Fitting a nanobody to a Pseudomonas HEPN domain-containing protein

A largely helical surface that mixes charged and nonpolar side chains poses a chemical problem: a binder must cover the greasy parts without stranding polar groups away from water. The target here is a HEPN domain-containing protein from Pseudomonas. Structures and outcomes alike are computed, so every verdict on binding is a prediction with no measurement behind it.

Target sequence: MPVNHADFYDSAITFVEGEASKDSEICYRNSGSRAYYALYHRAKAYLELKGEKILKVESSGSHEALVSTFARRGFKSKSFAESLARLKRFRHECDYNLGVTITRPRLDLYLAETGRLIDMVDRLE

Starting nanobody: QVQLQESGGGLVQPGGSLRLSCAASGSISRFIVFGWYRQPPGKQREWVATILRNGYTSYADSVKGRFAISRDNAKNTVYLQMNDLKPEDTAVYYCNAEDFYSTSWGQGTQVTVSS

This is the structural model for those sequences.
């Protein structure tokens, strides 16, 4: 595979840390977007490994189908689904809502939550 | 709703130190994140530091090595220790709190670094 979920997360961190990082709105937005896709790909790969069917319908629901699949599995997976939905909404804000200011502490909260969810997915029954 | 109350600002000579405090009260989420911002005279508000509940911290490049953010989770209080202060650190300093549902700001406290 040319890339994996960790490459997306590393990219998210690179936008806001390191010597060349800039404390700017576009960097924050790119960071949040890449972090979400790290989680998305990690969660999707986990379900595929478990043999779960994720999507039977059209593209308008691909992210929503992923959330719904976890929501149906059990109470730990339902909590994970709620967190995934929050990150999905944050990514949408980063990519599409040009009128909102993303504060750095808000981004840091979502980066940490994304990392935590990536690390915990193997413990979802 | 989180309410934030700041204190500790003042006038200090270059090279001096100050410690800002920010007391948080109200409905405080287990995911609460605190940050400090500052607004220099005539400039836009800029990020200074973040601290997560688990103690992870991050800093703007301009303050790394001089400023330290910390928190006392039992008291719901966040601190900004500012060392080796410079005239360019002169600003109103704002406490910021974030959770998944809301953003809160303090009223600000003035820090003036003047020779």

Numbering runs sequentially along each chain, without an antibody scheme. Each round alters the nanobody and is compared with the parent, the best design so far. CDR1, CDR2 and CDR3 are its binding loops.

Q: What happens on changing leucine 52 to asparagine in CDR2, with glutamate 98 to aspartate and phenylalanine 100 to isoleucine in CDR3?

A: The combination is predicted to be very harmful, and no reliable complex emerges. In the parent, Leu52 rests against target Asp108, Glu98 hydrogen-bonds to target Thr103, and Phe100 lies against target Arg86, Leu109, Tyr110 and Glu113. Shorter side chains may fall short of these partners, but the replacements cannot be judged separately.

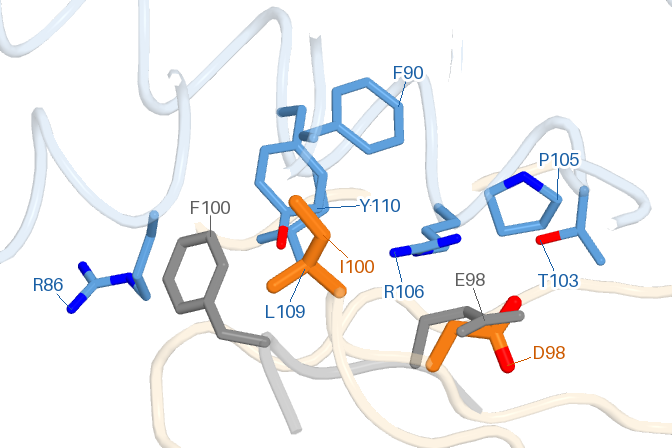
Positions 98 and 100 changing to aspartate and isoleucine near target Thr103 and Leu109, with old side chains gray, new ones orange and target residues blue. These views use one predicted model apiece and draw its polar contacts as dashes; the text goes by what most predictions agree on, which may be fewer bonds.

Q: What about phenylalanine 31 to leucine in CDR1, with threonine 50 to isoleucine and serine 58 to tyrosine in CDR2?

A: These are also predicted to be very harmful, leaving the placement uncertain. Phe31 only grazes target Leu109, but Thr50 and Ser58 both hydrogen-bond to target Asp108. Disturbing both of that carboxylate's partners is a plausible cause.

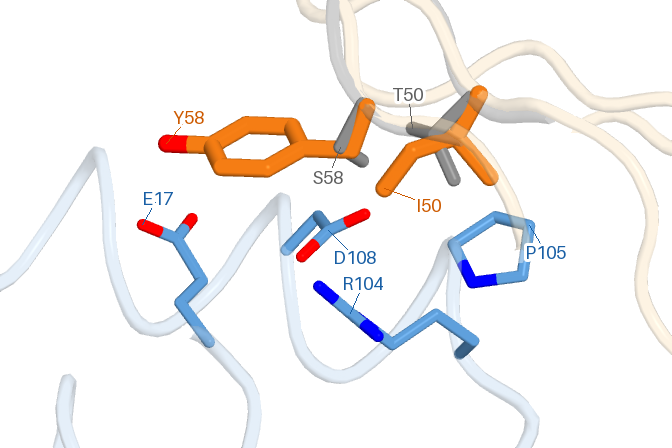
Threonine 50 to isoleucine and serine 58 to tyrosine, near target Pro105 and Asp108.

Q: How does threonine 50 to alanine fare alone?

A: It is predicted to be severely harmful, with no dependable fit. Threonine touches target Pro105 and hydrogen-bonds to Asp108. Alanine lacks both its hydroxyl and its branch, so either loss could matter.

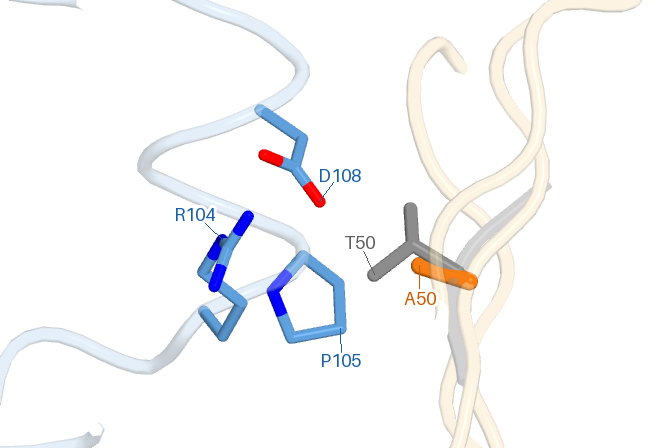
Threonine 50 to alanine, beside target Pro105 and Asp108.

Q: What follows from serine 58 to lysine with aspartate 99 to threonine in CDR3?

A: The pair is predicted to be very harmful, and the nanobody finds no convincing position. Ser58's hydrogen bond to target Asp108 is given up, while Asp99 only skims Leu109. Neither replacement can be singled out.

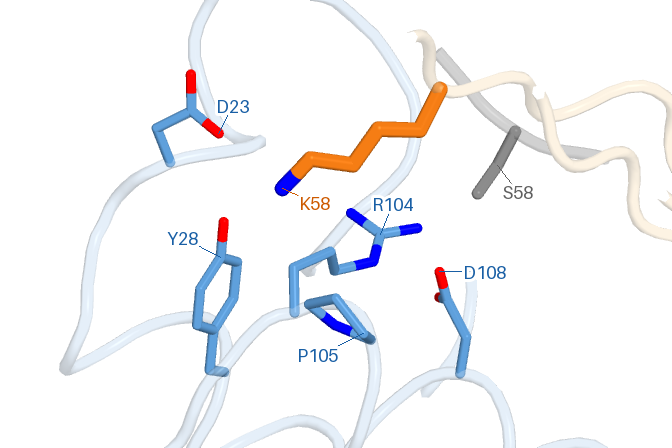
Serine 58 to lysine, near target Arg104 and Asp108.

Q: What does tyrosine 101 to threonine do in CDR3?

A: It is predicted to be helpful, and this variant becomes the parent. Tyrosine just brushes target Arg86, and threonine makes no lasting contact. The contacts do not explain the gain.

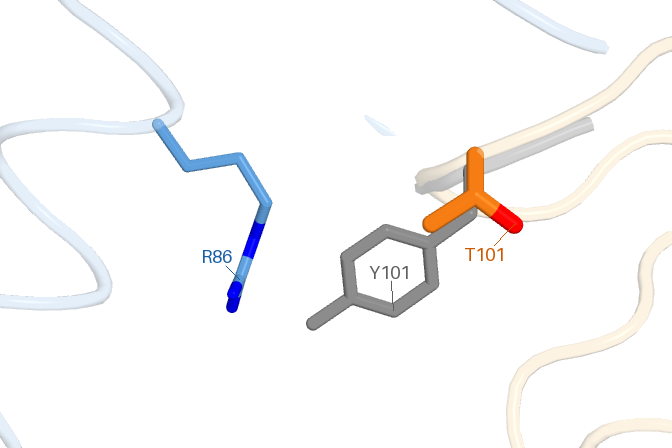
Tyrosine 101 to threonine, with target Arg86.

Q: And serine 58 to lysine with phenylalanine 100 to leucine?

A: Together they are predicted to be strongly harmful. Lys58 trades the hydrogen bond to target Asp108 for a salt bridge with Glu17, but sits near the like charge of Arg104. Leu100 keeps only target Arg86, losing Leu109, Tyr110 and Glu113. That lost packing may outweigh the new bridge.

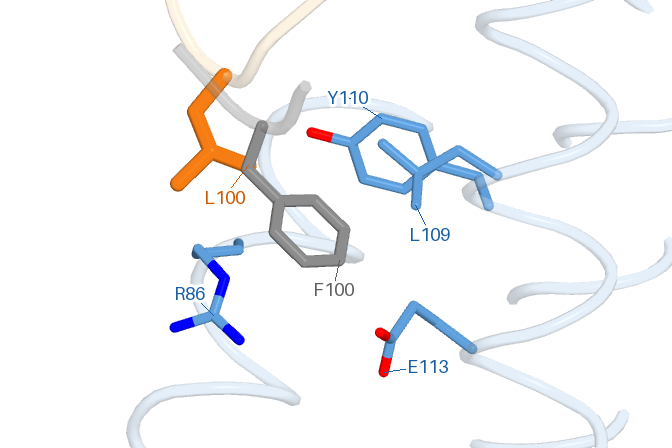
Phenylalanine 100 to leucine, with target Arg86, Leu109, Tyr110 and Glu113.

Q: How does leucine 52 to asparagine behave by itself?

A: It is predicted to be very harmful. Asparagine adds a hydrogen bond to target Asp108, yet the nanobody shifts. Its framework Tyr37 loses target Pro105 and the Arg104 backbone, and its Trp47 leaves target Asp23. One new bond apparently cannot repay these losses.

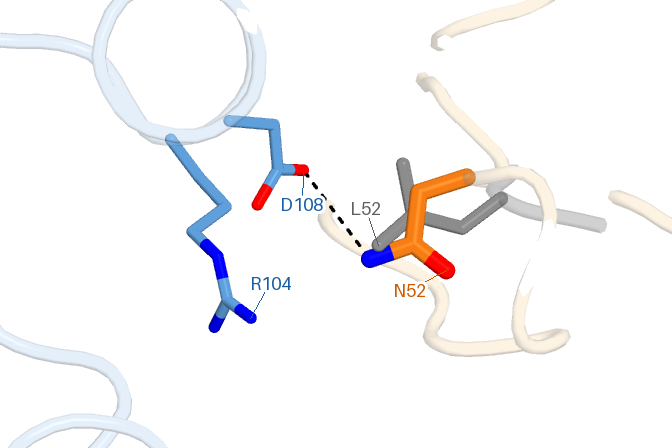
Leucine 52 to asparagine near target Arg104 and Asp108, with the old binder overlaid on the new pose.

Q: What comes of valine 33 to isoleucine in CDR1, threonine 50 to serine and phenylalanine 100 to aspartate?

A: The trio is predicted to be very harmful, yielding no trustworthy arrangement. Val33 normally covers target Pro105 and Leu109. Serine keeps the hydroxyl at 50 but drops a methyl, and aspartate brings negative charge toward target Glu113. Any of these could contribute.

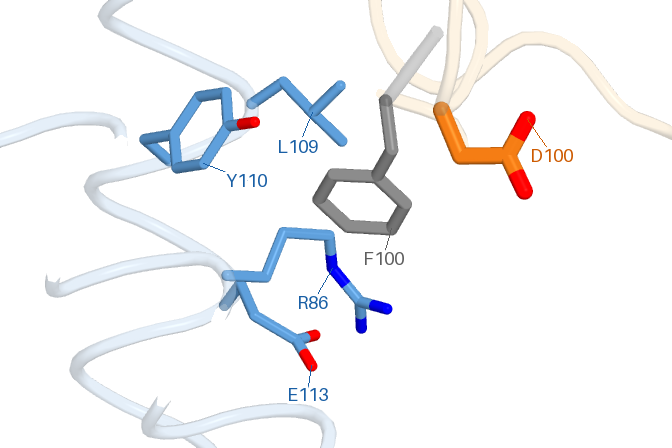
Phenylalanine 100 to aspartate, near target Leu109, Tyr110 and Glu113.

Q: What is the effect of threonine 50 to glutamine?

A: This is predicted to be severely harmful, with the complex left unresolved. Glutamine can donate hydrogen bonds, but is probably too long to reproduce threonine's fit against target Pro105 and Asp108.

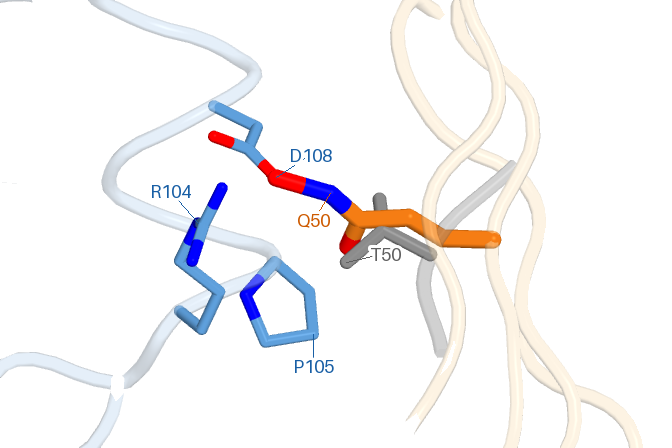
Threonine 50 to glutamine, beside target Pro105 and Asp108.

Q: What about leucine 52 to threonine?

A: The replacement is predicted to be harmless, about level with the parent, which is kept. Threonine only grazes target Asp108, where leucine packs. That packing seems dispensable, so asparagine's cost probably arises from something else, such as the shift accompanying it.

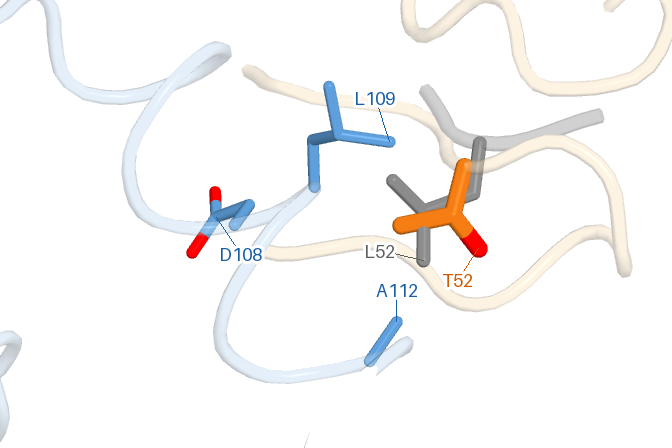
Leucine 52 to threonine, near target Asp108 and Leu109.

Q: How do valine 33 to proline, glutamate 98 to glycine and phenylalanine 100 to leucine fare?

A: As a group they are predicted to be very harmful, and no credible pose appears. Glycine cannot supply Glu98's hydrogen bond to target Thr103 or its packing against Pro105 and Arg106. Proline and glycine may also distort the loops, but the causes remain entangled.

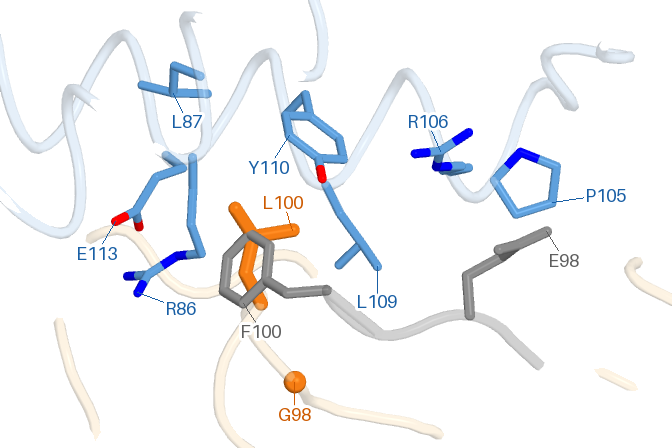
Phenylalanine 100 to leucine and glutamate 98 to glycine, near target Arg106 and Tyr110.

Q: What does phenylalanine 100 to glutamate do?

A: It is predicted to be severely harmful, giving no clear binding position. A carboxylate likely makes a poor substitute for a ring against target Leu109 and Tyr110, and may repel Glu113.

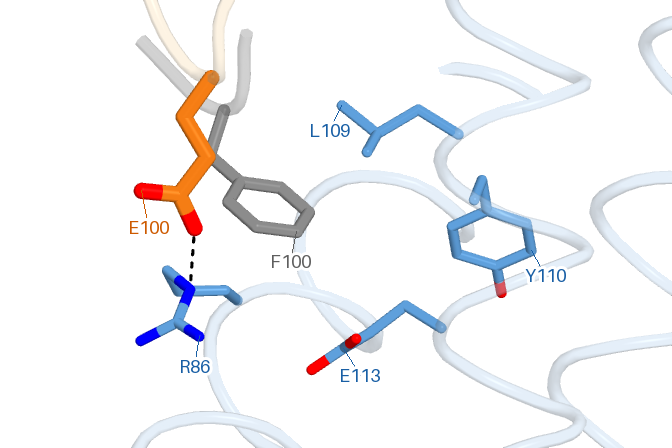
Phenylalanine 100 to glutamate, near target Leu109, Tyr110 and Glu113.

Q: And phenylalanine 100 to methionine?

A: This one is predicted to be harmless, with no real gain, so the parent stays. Methionine retains target Leu109, Tyr110 and Glu113, suggesting that a long nonpolar chain can stand in for the ring. The nanobody shifts, losing contacts with target Pro105 while its Arg30 forms a salt bridge with target Asp119.

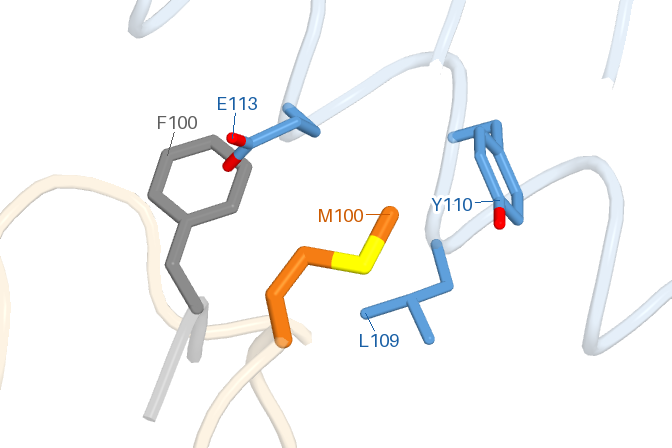
Phenylalanine 100 to methionine, beside target Leu109, Tyr110 and Glu113.

Q: What follows from glycine 35 to tyrosine in CDR1, leucine 52 to arginine and phenylalanine 100 to histidine?

A: The set is predicted to be harmful. The nanobody docks differently, with Arg52 pairing with target Asp119 and His100 hydrogen-bonding to target Asp7. Gly35 originally lies just beside target Pro105, so a ring there may crowd the old fit.

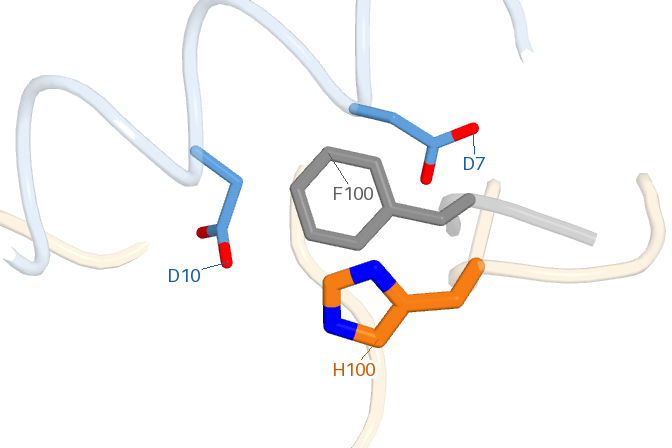
Phenylalanine 100 to histidine, with target Asp7 and Asp10.

Q: How about glycine 35 to phenylalanine with threonine 50 to tyrosine?

A: These are predicted to be very harmful, and the docking is unreliable. Both put rings where small residues face target Pro105, and Thr50's bond to Asp108 is sacrificed. Crowding is a reasonable inference.

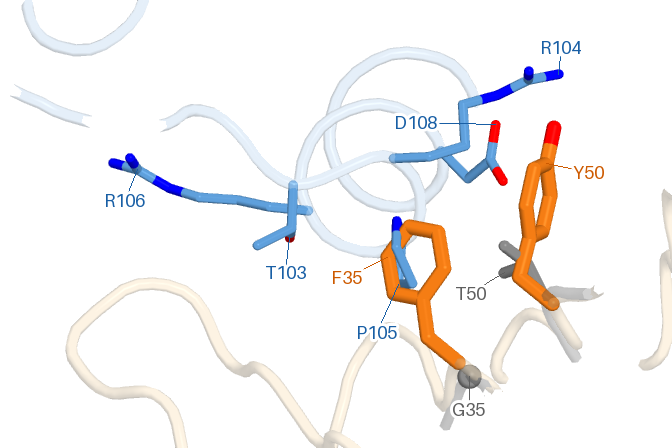
Threonine 50 to tyrosine and glycine 35 to phenylalanine, around target Pro105 and Asp108.

Q: What results from arginine 53 to tyrosine in CDR2 with aspartate 99 to threonine?

A: The pair is predicted to be helpful and is carried into the new parent. Arg53 has no stable partner, whereas Tyr53 lies against target Ala112 and Arg116 and hydrogen-bonds to Asp119 and the backbone of Gly115 and Arg116. Thr99 still only skims target Leu109. The nanobody shifts, gaining packing through its Ile32 but losing Tyr37's backbone bond. Tyrosine's ring and hydroxyl may drive the gain, though neither replacement is tested alone.

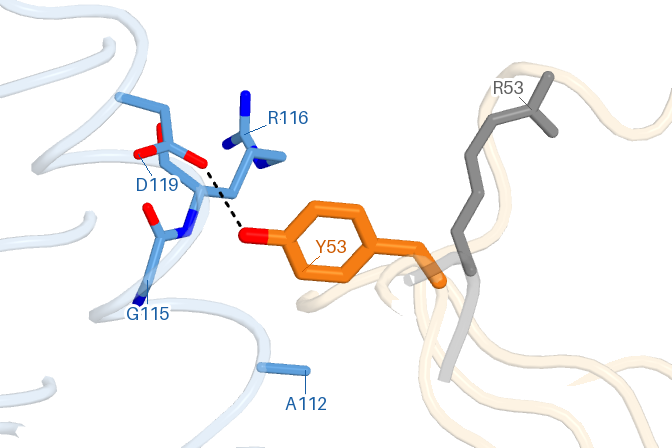
Arginine 53 to tyrosine, near target Ala112, Gly115, Arg116 and Asp119.

Q: What happens with valine 33 to alanine, tyrosine 56 to aspartate in CDR2 and serine 58 to lysine?

A: The combination is predicted to be helpful, and all three are kept. Position 33 moves from target Leu109 to Pro105. Asp56 gives up tyrosine's contacts with target Ile13 and Arg104, while Lys58 exchanges the Asp108 hydrogen bond for a salt bridge with Glu17. Another shift restores Tyr37's bond to the target Arg104 backbone and ends Ile32's packing. Credit is shared, and since Lys58 also appears in two losing rounds, its value may depend on its neighbors.

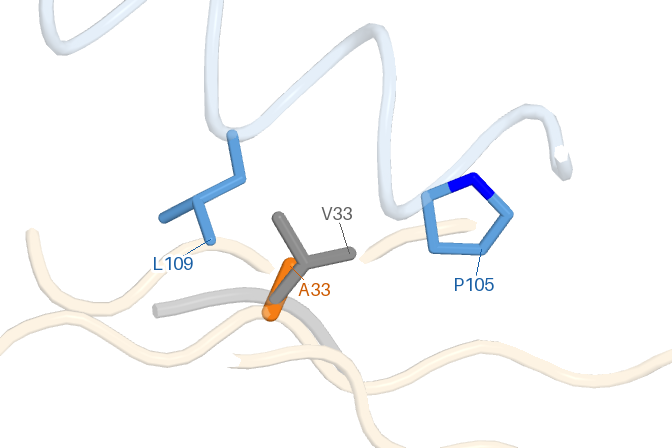
Valine 33 to alanine, with target Pro105 and Leu109.

That design is the overall best, predicted to bind far better than the start: QVQLQESGGGLVQPGGSLRLSCAASGSISRFIAFGWYRQPPGKQREWVATILYNGDTKYADSVKGRFAISRDNAKNTVYLQMNDLKPEDTAVYYCNAETFTSTSWGQGTQVTVSS

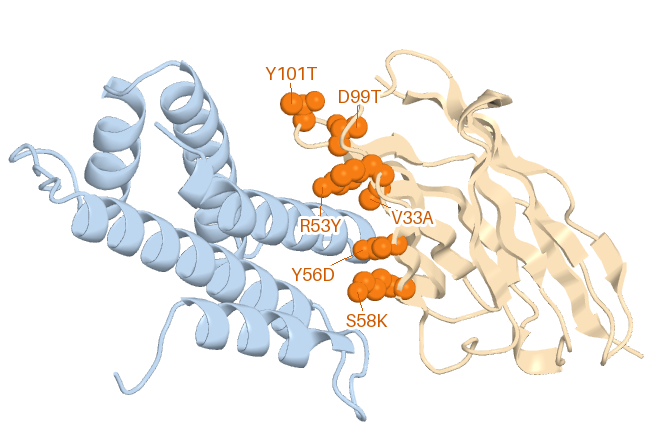
The whole final complex, with the target pale blue, the binder pale orange and side chains that differ from the start as orange spheres.

The predictions favor a binder that surrounds target Pro105, here with Ala33, Tyr37, Trp47, Thr50 and Glu98, while hydrogen-bonding to target Thr103, the Arg104 backbone and Asp108. Position 50 is best left as threonine, compact and able to bond, and position 100 needs a large nonpolar side chain, phenylalanine or methionine, against target Leu109, Tyr110 and Glu113. Leucine or threonine suits position 52. Tyr53, which ends up on target Leu109, and Lys58, paired with target Glu17, are supported only in combination with other replacements. The predictions discourage an acid at 100, asparagine at 52, shrinking or lengthening Thr50 and, less certainly, rings at 35 or shortening Glu98.